# Reading a Nanobody Interface, One Mutation at a Time

The target is a bacterial CoA-binding domain-containing protein.

Target sequence: MLDSKTAIEWIKKHKKVAIVGLSPKDDRPSYHVGQFLMAQGFEVTPIHPAHAEILGRPAKASLAQLAPGEIDWLDLFLNPSRLMDLLPEITRLKPGMVWCQLGVVDEEFNRKVEALGVLLVSDRCPKIEWRS

Starting nanobody, numbered sequentially from its first residue: EVQLQASGGGFVQPGGSLRLSCAASGSTSDIANIGWFRQAPGKEREFVSAIRTFPDTESYYADSVKGRFTISRDNSKNTVYLQMNSLRAEDTATYYCAPAGLSSSSSAYDYWGQGTQVTVSS

Structure prediction before any mutation:
């Protein structure tokens, strides 16, 4: 698992992010994190099965709609029980980093992602860690 | 499962050079980051350098080796190299390569293998 300081330095240089579970509701943490990253100059791609646009950005229904190289890293807001379902798409997409938000933790998923050489952060929020 | 094997170590005088090889049993493009790590006797394994393989190549270095070591990749040979110049006694260690990020504290599978010994002594 990558420490927060190193992870923040990395994402500052890799601005294309897909946010899985980005909510259009402005009282949700995923909305605030999406807003924050956009304000820092990130190219945010929302991933949500029910909305065509979130935060003024065209959304994708799933990771399957992304091409390898289209994004630099993933920010995951989903139930931990769903993490292993993403592993095939993570393998195909070869992101540089996977960032699992607060409470989004699965030890088998973490181990499998790291075995692909993908940088991993878990149980942290980039908005919170930004000041590090 | 892609296996990584480090080789190319040896005995060298201070100020000398060595090039290490990390050969993959499959495509290096299947591993997002490939890292070099080292462990001296009685010390913890530490990060040395890493290379991002996709979509664009990027290189990362520990502060202790910046300007002296260069990581590179030859896709046609499925091999990552570590060119070590201006070697010092404190570079003496067993060197390993692994499918890893920028830290050896990962809970990932053990991909460390046997490593390759580098000894820097006058």
């Amino acid at each position: 698992m990558l420490d927060s300081k190193t992870a923040i330095e990395w994402i500052k240089k890799h601005k294309k992010v897909a946010i899985v579970g980005l909510s259009p509701k402005d009282d949700r943490p995923s909305y605030h994190v999406g807003q924050f990253l956009m304000a820092q100059g990130f190219e945010v791609t929302p991933i949500h099965p029910a909305h065509a646009e979130i935060l003024g950005r065209p959304a994708k229904a799933s990771l399957a709609q992304l091409a390898p190289g289209e994004i630099d890293w993933l920010d995951l807001f989903l139930n931990p029980s769903r993490l292993m379902d993403l592993l095939p798409e993570i393998t195909r997409l070869k992101p540089g980093m996977v960032w699992c938000q607060l409470g989004v933790v699965d030890e088998e998923f973490n181990r499998k992602v790291e075995a692909l050489g993908v940088l991993l952060v878990s149980d942290r929020c980039p908005k919170i860690e930004w000041r590090s | 499962e892609v296996q990584l094997q480090a080789s190319g170590g040896g005995f060298v005088q201070p100020g000398g050079s060595l090039r290490l090889s990390c050969a993959a049993s499959g495509s290096t493009s299947d591993i997002a980051n490939i890292g070099w790590f080292r462990q001296a006797p009685g010390k913890e394994r530490e990060f040395v350098s890493a290379i991002r393989t996709f979509p664009d190549t990027e290189s990362y270095y520990a502060d202790s080796v910046k300007g002296r070591f260069t990581i590179s990749r030859d896709n046609s040979k499925n091999t990552v190299y570590l060119q070590m110049n201006s070697l010092r006694a404190e570079d003496t260690a067993t060197y390993y390569c692994a499918p890893a990020g920028l830290s050896s504290s990962s809970s990932a599978y053990d991909y460390w293998g046997q490593g390759t010994q580098v000894t820097v002594s006058s």

No measured affinities lie behind any verdict here: the structures and the outcomes alike are computed predictions.

## Trial 1: A32S

If A32S goes into the binder, is its complex with the target more or less stable? Far less stable, by prediction, so the running best remains the starting design. Ala32 sits in CDR1, where its backbone hydrogen-bonds with the backbone of the target's Leu116 and its small side chain rests against the target's Val118. With serine, the model offers no pose to trust. A likely reason is polarity: serine brings a hydroxyl to a spot beside a greasy valine.

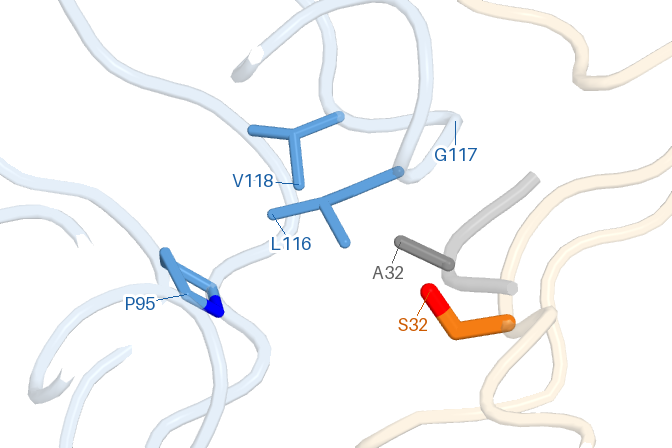
Close-up of A32S laid onto the earlier design's pose, with the old side chain gray, the new one orange and the target's Pro95, Leu116, Gly117 and Val118 blue. Throughout, dashed lines are the polar contacts of just the one model drawn; only those that persist from model to model count as bonds in the text.

## Trial 2: P99V

Does P99V compromise binding? Yes, the prediction is that binding is badly compromised, and the mutation is dropped. Pro99, in CDR3, lies against the target's Ala115. The valine version has no reliable modelled pose, so its own contacts cannot be read. Valine is also nonpolar, so greasiness alone does not explain the result; losing proline's rigid ring may matter.

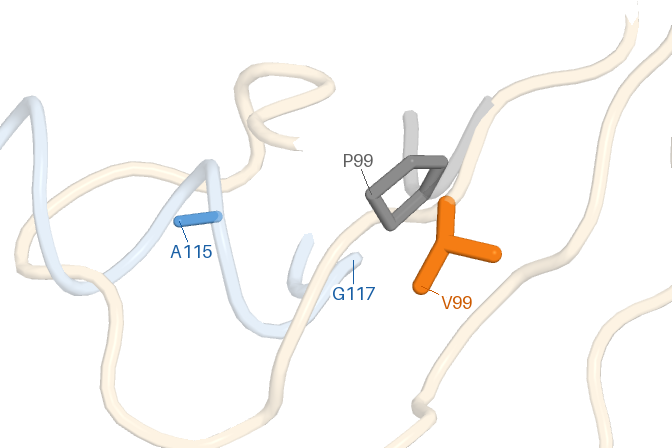
Close-up of P99V laid onto the earlier design's pose, with the target's Ala115 and Gly117 drawn.

## Trial 3: S29Q

Is S29Q deleterious to binding of the target? No, it is predicted to be about neutral, and the running best is kept unchanged. Ser29, in CDR1, offers a backbone hydrogen bond to the target's Lys94. In the model Gln29 makes only slight contact with that lysine. Glutamine is longer but still polar and uncharged, which may be why the swap costs so little.

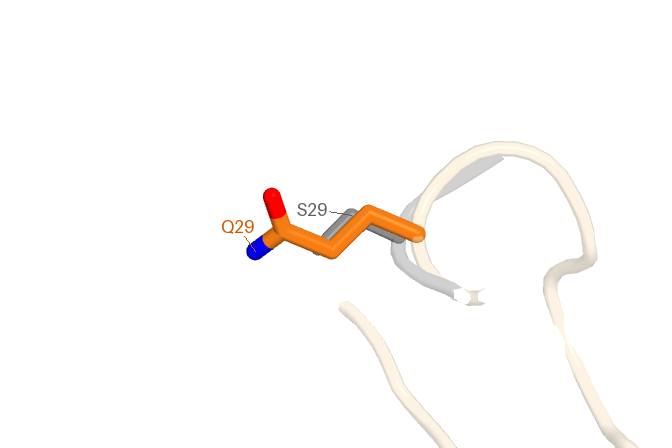
Close-up of S29Q, with no target residue close enough to be drawn.

## Trial 4: Y111G

Does the binder bind the target better with Y111G? No, about the same, according to the prediction, so the mutation is not carried forward. Tyr111, in CDR3, packs against the target's Ala115. Glycine has no side chain to do that, and the neighbouring Leu102 of the binder also loses its packing on the target's Thr6. Since the predicted outcome hardly moves, the tyrosine's contact probably contributes little.

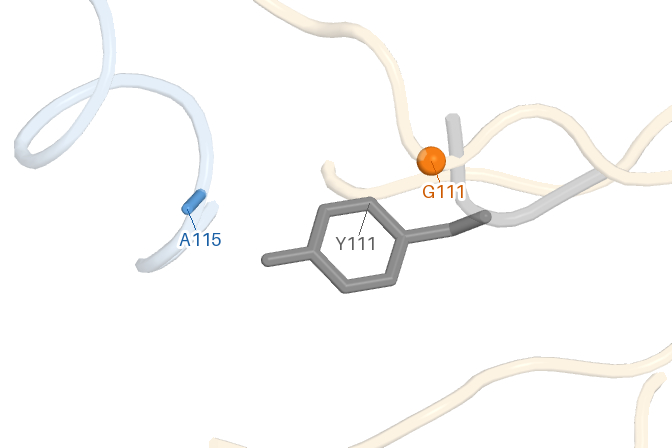
Close-up of Y111G, with the target's Ala115 drawn.

## Trial 5: A100F

Could you say whether A100F is a favourable change for binding the target? It is unfavourable, and strongly so in the prediction; the running best stands. Ala100, in CDR3, makes only glancing contact with the target's Gly117. Once phenylalanine replaces it, the complex can no longer be placed with confidence. The likely problem is size: a large aromatic ring takes the place of a single methyl group.

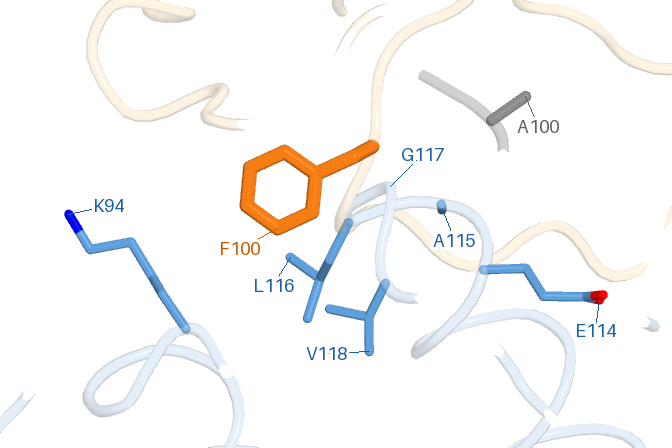
Close-up of A100F laid onto the earlier design's pose, with the target's Lys94, Glu114, Ala115, Leu116, Gly117 and Val118 drawn.

## Trial 6: F54W

Is there any binding benefit from F54W? None; it is predicted to be a serious liability, and the running best keeps its phenylalanine. Phe54, in CDR2, packs across the target's Pro68, Gly69 and Lys94. Tryptophan is aromatic too, yet the model finds no dependable arrangement for it. Aromaticity is therefore not enough, and the larger ring system may simply be too big here.

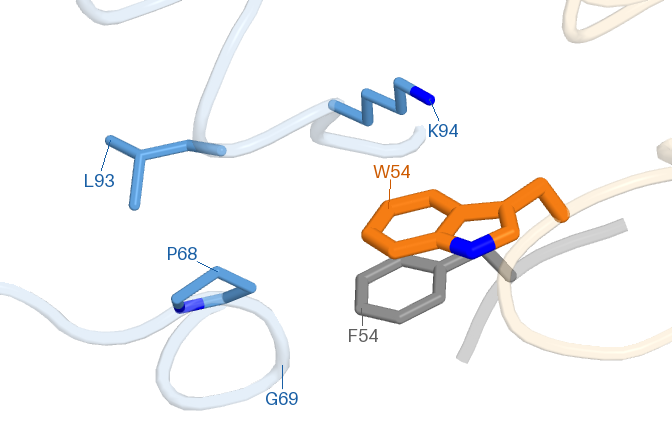
Close-up of F54W, with the target's Pro68, Gly69, Leu93 and Lys94 drawn.

## Trial 7: A32F

If A32F goes into the binder, would the complex be more or less stable? Much less stable, the prediction says, and Ala32 stays. This is the CDR1 position whose backbone pairs with the target's Leu116 while its side chain touches Val118. Phenylalanine is nonpolar, as the neighbouring valine would seem to invite, but the modelled pose is not credible. Bulk is the probable obstacle.

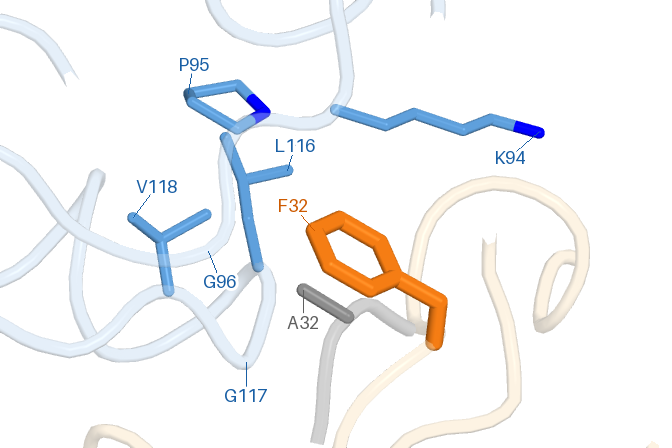
Close-up of A32F, with the target's Lys94, Pro95, Gly96, Leu116, Gly117 and Val118 drawn.

## Trial 8: S29R

Tell me, does S29R compromise binding? Yes, heavily, in the prediction, and the mutation is set aside. Ser29's backbone hydrogen bond to the target's Lys94 gives way to a faint contact from Arg29. Elsewhere, the binder's Arg52 loses its hydrogen bond to the target's His14, and Phe54 loses its packing on Gly69 and Lys94. Arginine adds a positive charge near a positive lysine, so repulsion is a reasonable inference.

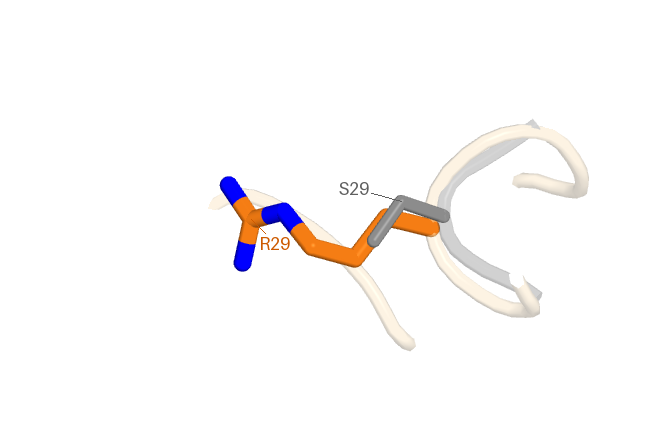
Close-up of S29R, with no target residue close enough to be drawn.

## Trial 9: G101F

Is G101F deleterious to binding? Yes, markedly deleterious by prediction, leaving the running best as it was. Gly101, in CDR3, only brushes the target's Leu119. Phenylalanine there leaves the model without a convincing pose. Glycine is the smallest residue, so the abrupt gain in size is the simplest explanation.

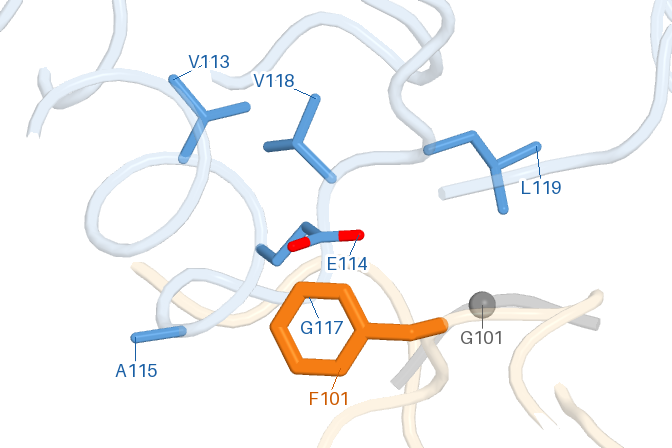
Close-up of G101F laid onto the earlier design's pose, with the target's Val113, Glu114, Ala115, Gly117, Val118 and Leu119 drawn.

## Trial 10: Y111W

Does the binder bind the target better with Y111W? No, far worse, on the computed ranking, and Tyr111 is retained. That CDR3 tyrosine packs on the target's Ala115, and tryptophan might be expected to do likewise. Instead, the model cannot settle on a pose. Because glycine at this position is predicted to be tolerated, the trouble probably lies in tryptophan's added bulk rather than in losing the tyrosine.

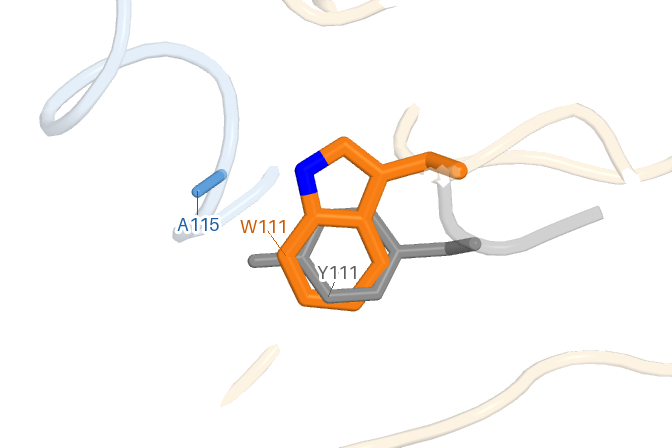
Close-up of Y111W, with the target's Ala115 drawn.

## Trial 11: P99F

Sorry to ask again about this position, but is P99F a favourable change? No, it is predicted to be very unfavourable, and Pro99 remains in the running best. The proline's packing on the target's Ala115 is replaced by a model too uncertain to interpret. Phenylalanine is bulkier than valine, yet both fail in the prediction. What they share is the loss of proline's ring-locked backbone, a plausible but unproven cause.

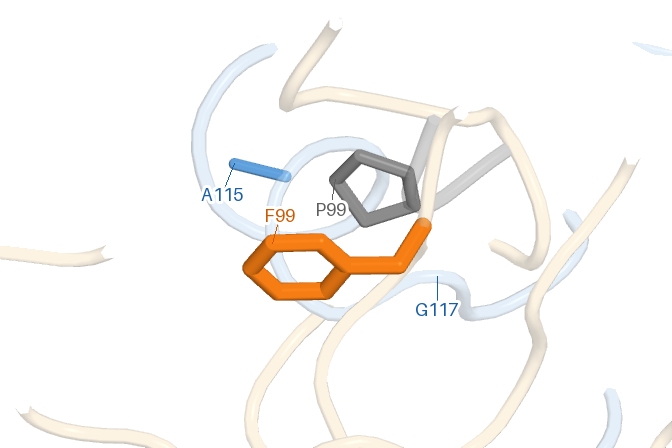
Close-up of P99F laid onto the earlier design's pose, with the target's Ala115 and Gly117 drawn.

## Trial 12: D30K

Any binding benefit from D30K? None; the prediction makes it a major liability, and the running best is untouched. Asp30, in CDR1, sits lightly against the target's Lys94 and Leu116. Lysine in its place yields no pose worth relying on. The mutation swaps a negative charge for a positive one close to Lys94, so attraction probably turns into repulsion.

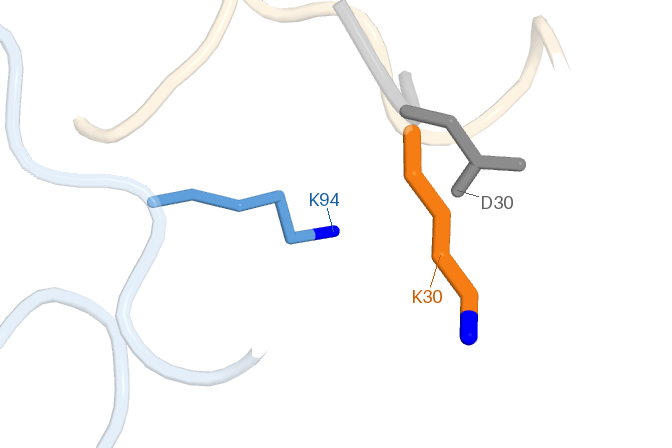
Close-up of D30K laid onto the earlier design's pose, with the target's Lys94 drawn.

## Trial 13: D110A

If D110A goes into the binder, would the complex be more or less stable? More stable, by a plain predicted margin, so D110A is carried forward as the new running best. Neither Asp110, in CDR3, nor its alanine replacement holds a lasting contact with the target. The changes appear nearby: the binder's Ser107 now packs on the target's Arg111 and makes a backbone hydrogen bond to Glu114, while Ala108 packs on Ala115. The effect looks indirect, and the contacts do not show how it arises.

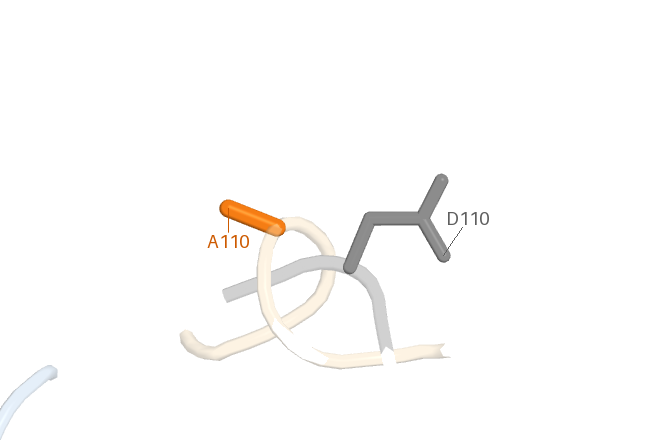
Close-up of D110A, with no target residue close enough to be drawn.

## Trial 14: A100G

Does A100G, added to the running best with D110A, compromise binding? Yes, severely, in the prediction, and Ala100 is kept. Its contact with the target's Gly117 is slight, yet removing its methyl group leaves no trustworthy modelled pose. So little contact cannot explain so large an effect; glycine's extra backbone flexibility is one possibility.

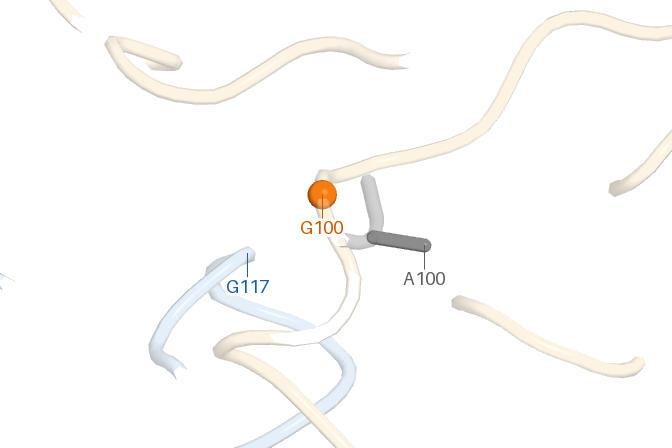
Close-up of A100G laid onto the earlier design's pose, with the target's Gly117 drawn.

## Trial 15: A32V

Is A32V deleterious to binding of the target? No, it is predicted to be strongly advantageous, and it joins D110A in the new running best. Val32 keeps the backbone pairing with the target's Leu116 and the packing on Val118, and adds packing on Lys94. The binder's Asp30 also gains contact with Thr91, although Arg52 loses its hydrogen bond to His14. Valine probably suits the spot by being nonpolar and larger than alanine without phenylalanine's bulk.

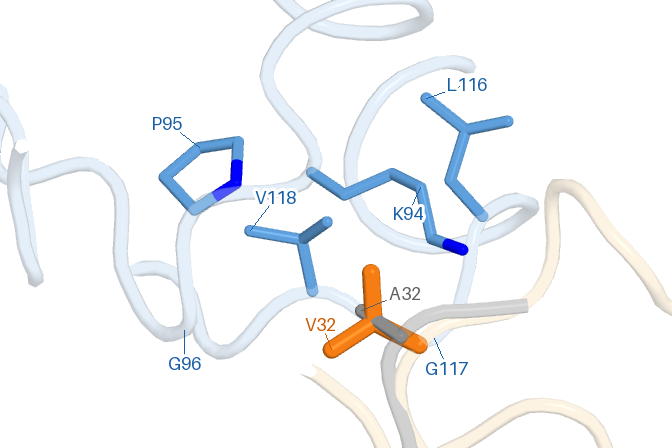
Close-up of A32V, with the target's Lys94, Pro95, Gly96, Leu116, Gly117 and Val118 drawn.

## Trial 16: S107D

Does the binder bind the target better with S107D? No, it is predicted to bind worse, so Ser107 stays. In the running best, this CDR3 serine packs on the target's Arg111 and hydrogen-bonds to Glu114 through both backbone and side chain. Asp107 keeps none of these contacts. Its negative charge probably sits poorly beside the negative Glu114.

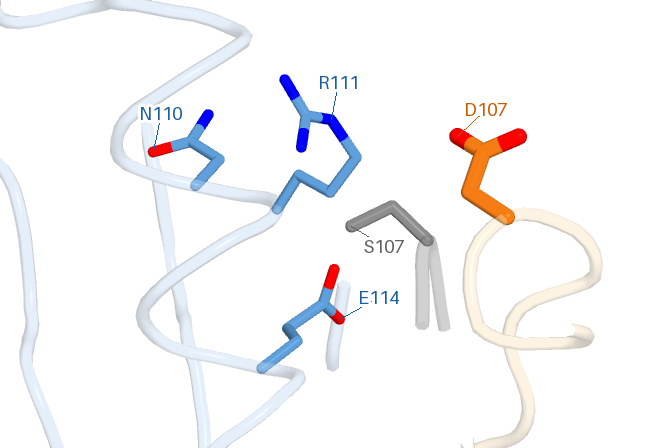
Close-up of S107D, with the target's Asn110, Arg111 and Glu114 drawn.

## Trial 17: S106G

Could you say whether S106G is favourable for binding? It is unfavourable in the prediction, and the mutation is not kept. Ser106, in CDR3, only grazes the target's Met1 and Glu114, and glycine holds neither. The binder regains Arg52's hydrogen bond to His14 and Leu102's packing on Leu2, but Ser107 loses its contacts with Arg111 and Glu114. Glycine's flexibility may loosen this stretch of the loop.

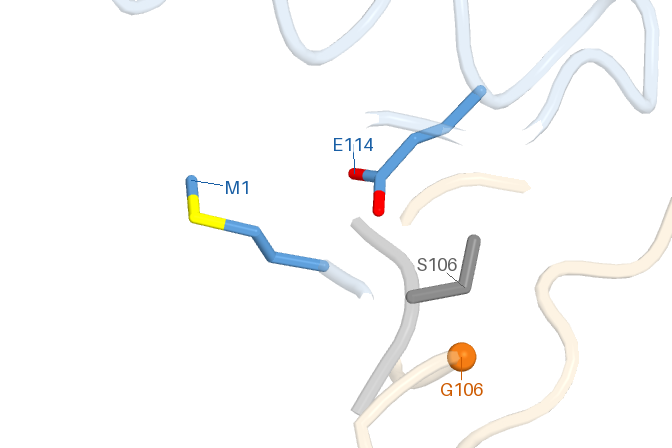
Close-up of S106G, with the target's Met1 and Glu114 drawn.

## The design that remains

The overall best by prediction is the starting nanobody with D110A and A32V, computed to be far better than the start.

Final sequence: EVQLQASGGGFVQPGGSLRLSCAASGSTSDIVNIGWFRQAPGKEREFVSAIRTFPDTESYYADSVKGRFTISRDNSKNTVYLQMNSLRAEDTATYYCAPAGLSSSSSAYAYWGQGTQVTVSS

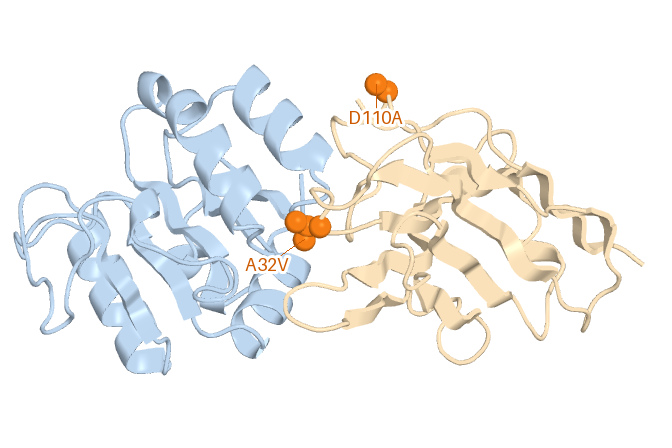
The whole final complex, with the target pale blue, the binder pale orange and the side chains that differ from the start, Val32 and Ala110, as orange spheres.

## What this target wants from a binder

The predictions favor a compact, nonpolar side chain at position 32, against the target's Lys94 and Val118: valine ranks above alanine, while serine and phenylalanine both fail. Next door, Asn33 bonds to Gly117 through backbone and side chain, a contact worth preserving though never tested.

Near Lys94, they favor avoiding added positive charge. Arginine at 29 and lysine at 30 both fare badly, while neutral glutamine at 29 is tolerated. At 54, phenylalanine is preferred to tryptophan over Pro68, Gly69 and Lys94. Glu58 and Tyr60, untested, reach His14 and Trp10 by hydrogen bonds and packing.

CDR3 calls for restraint. The predictions favor proline at 99, alanine at 100 and glycine at 101 over every replacement tried, and they disfavor tryptophan at 111, where glycine is tolerated. Serines at 106 and 107 are worth keeping, the latter for its contacts with Arg111 and Glu114, where an added negative charge is best avoided. Alanine at 110 helps without touching the target, a reminder that a residue outside the interface can still matter, even when the reason stays unclear.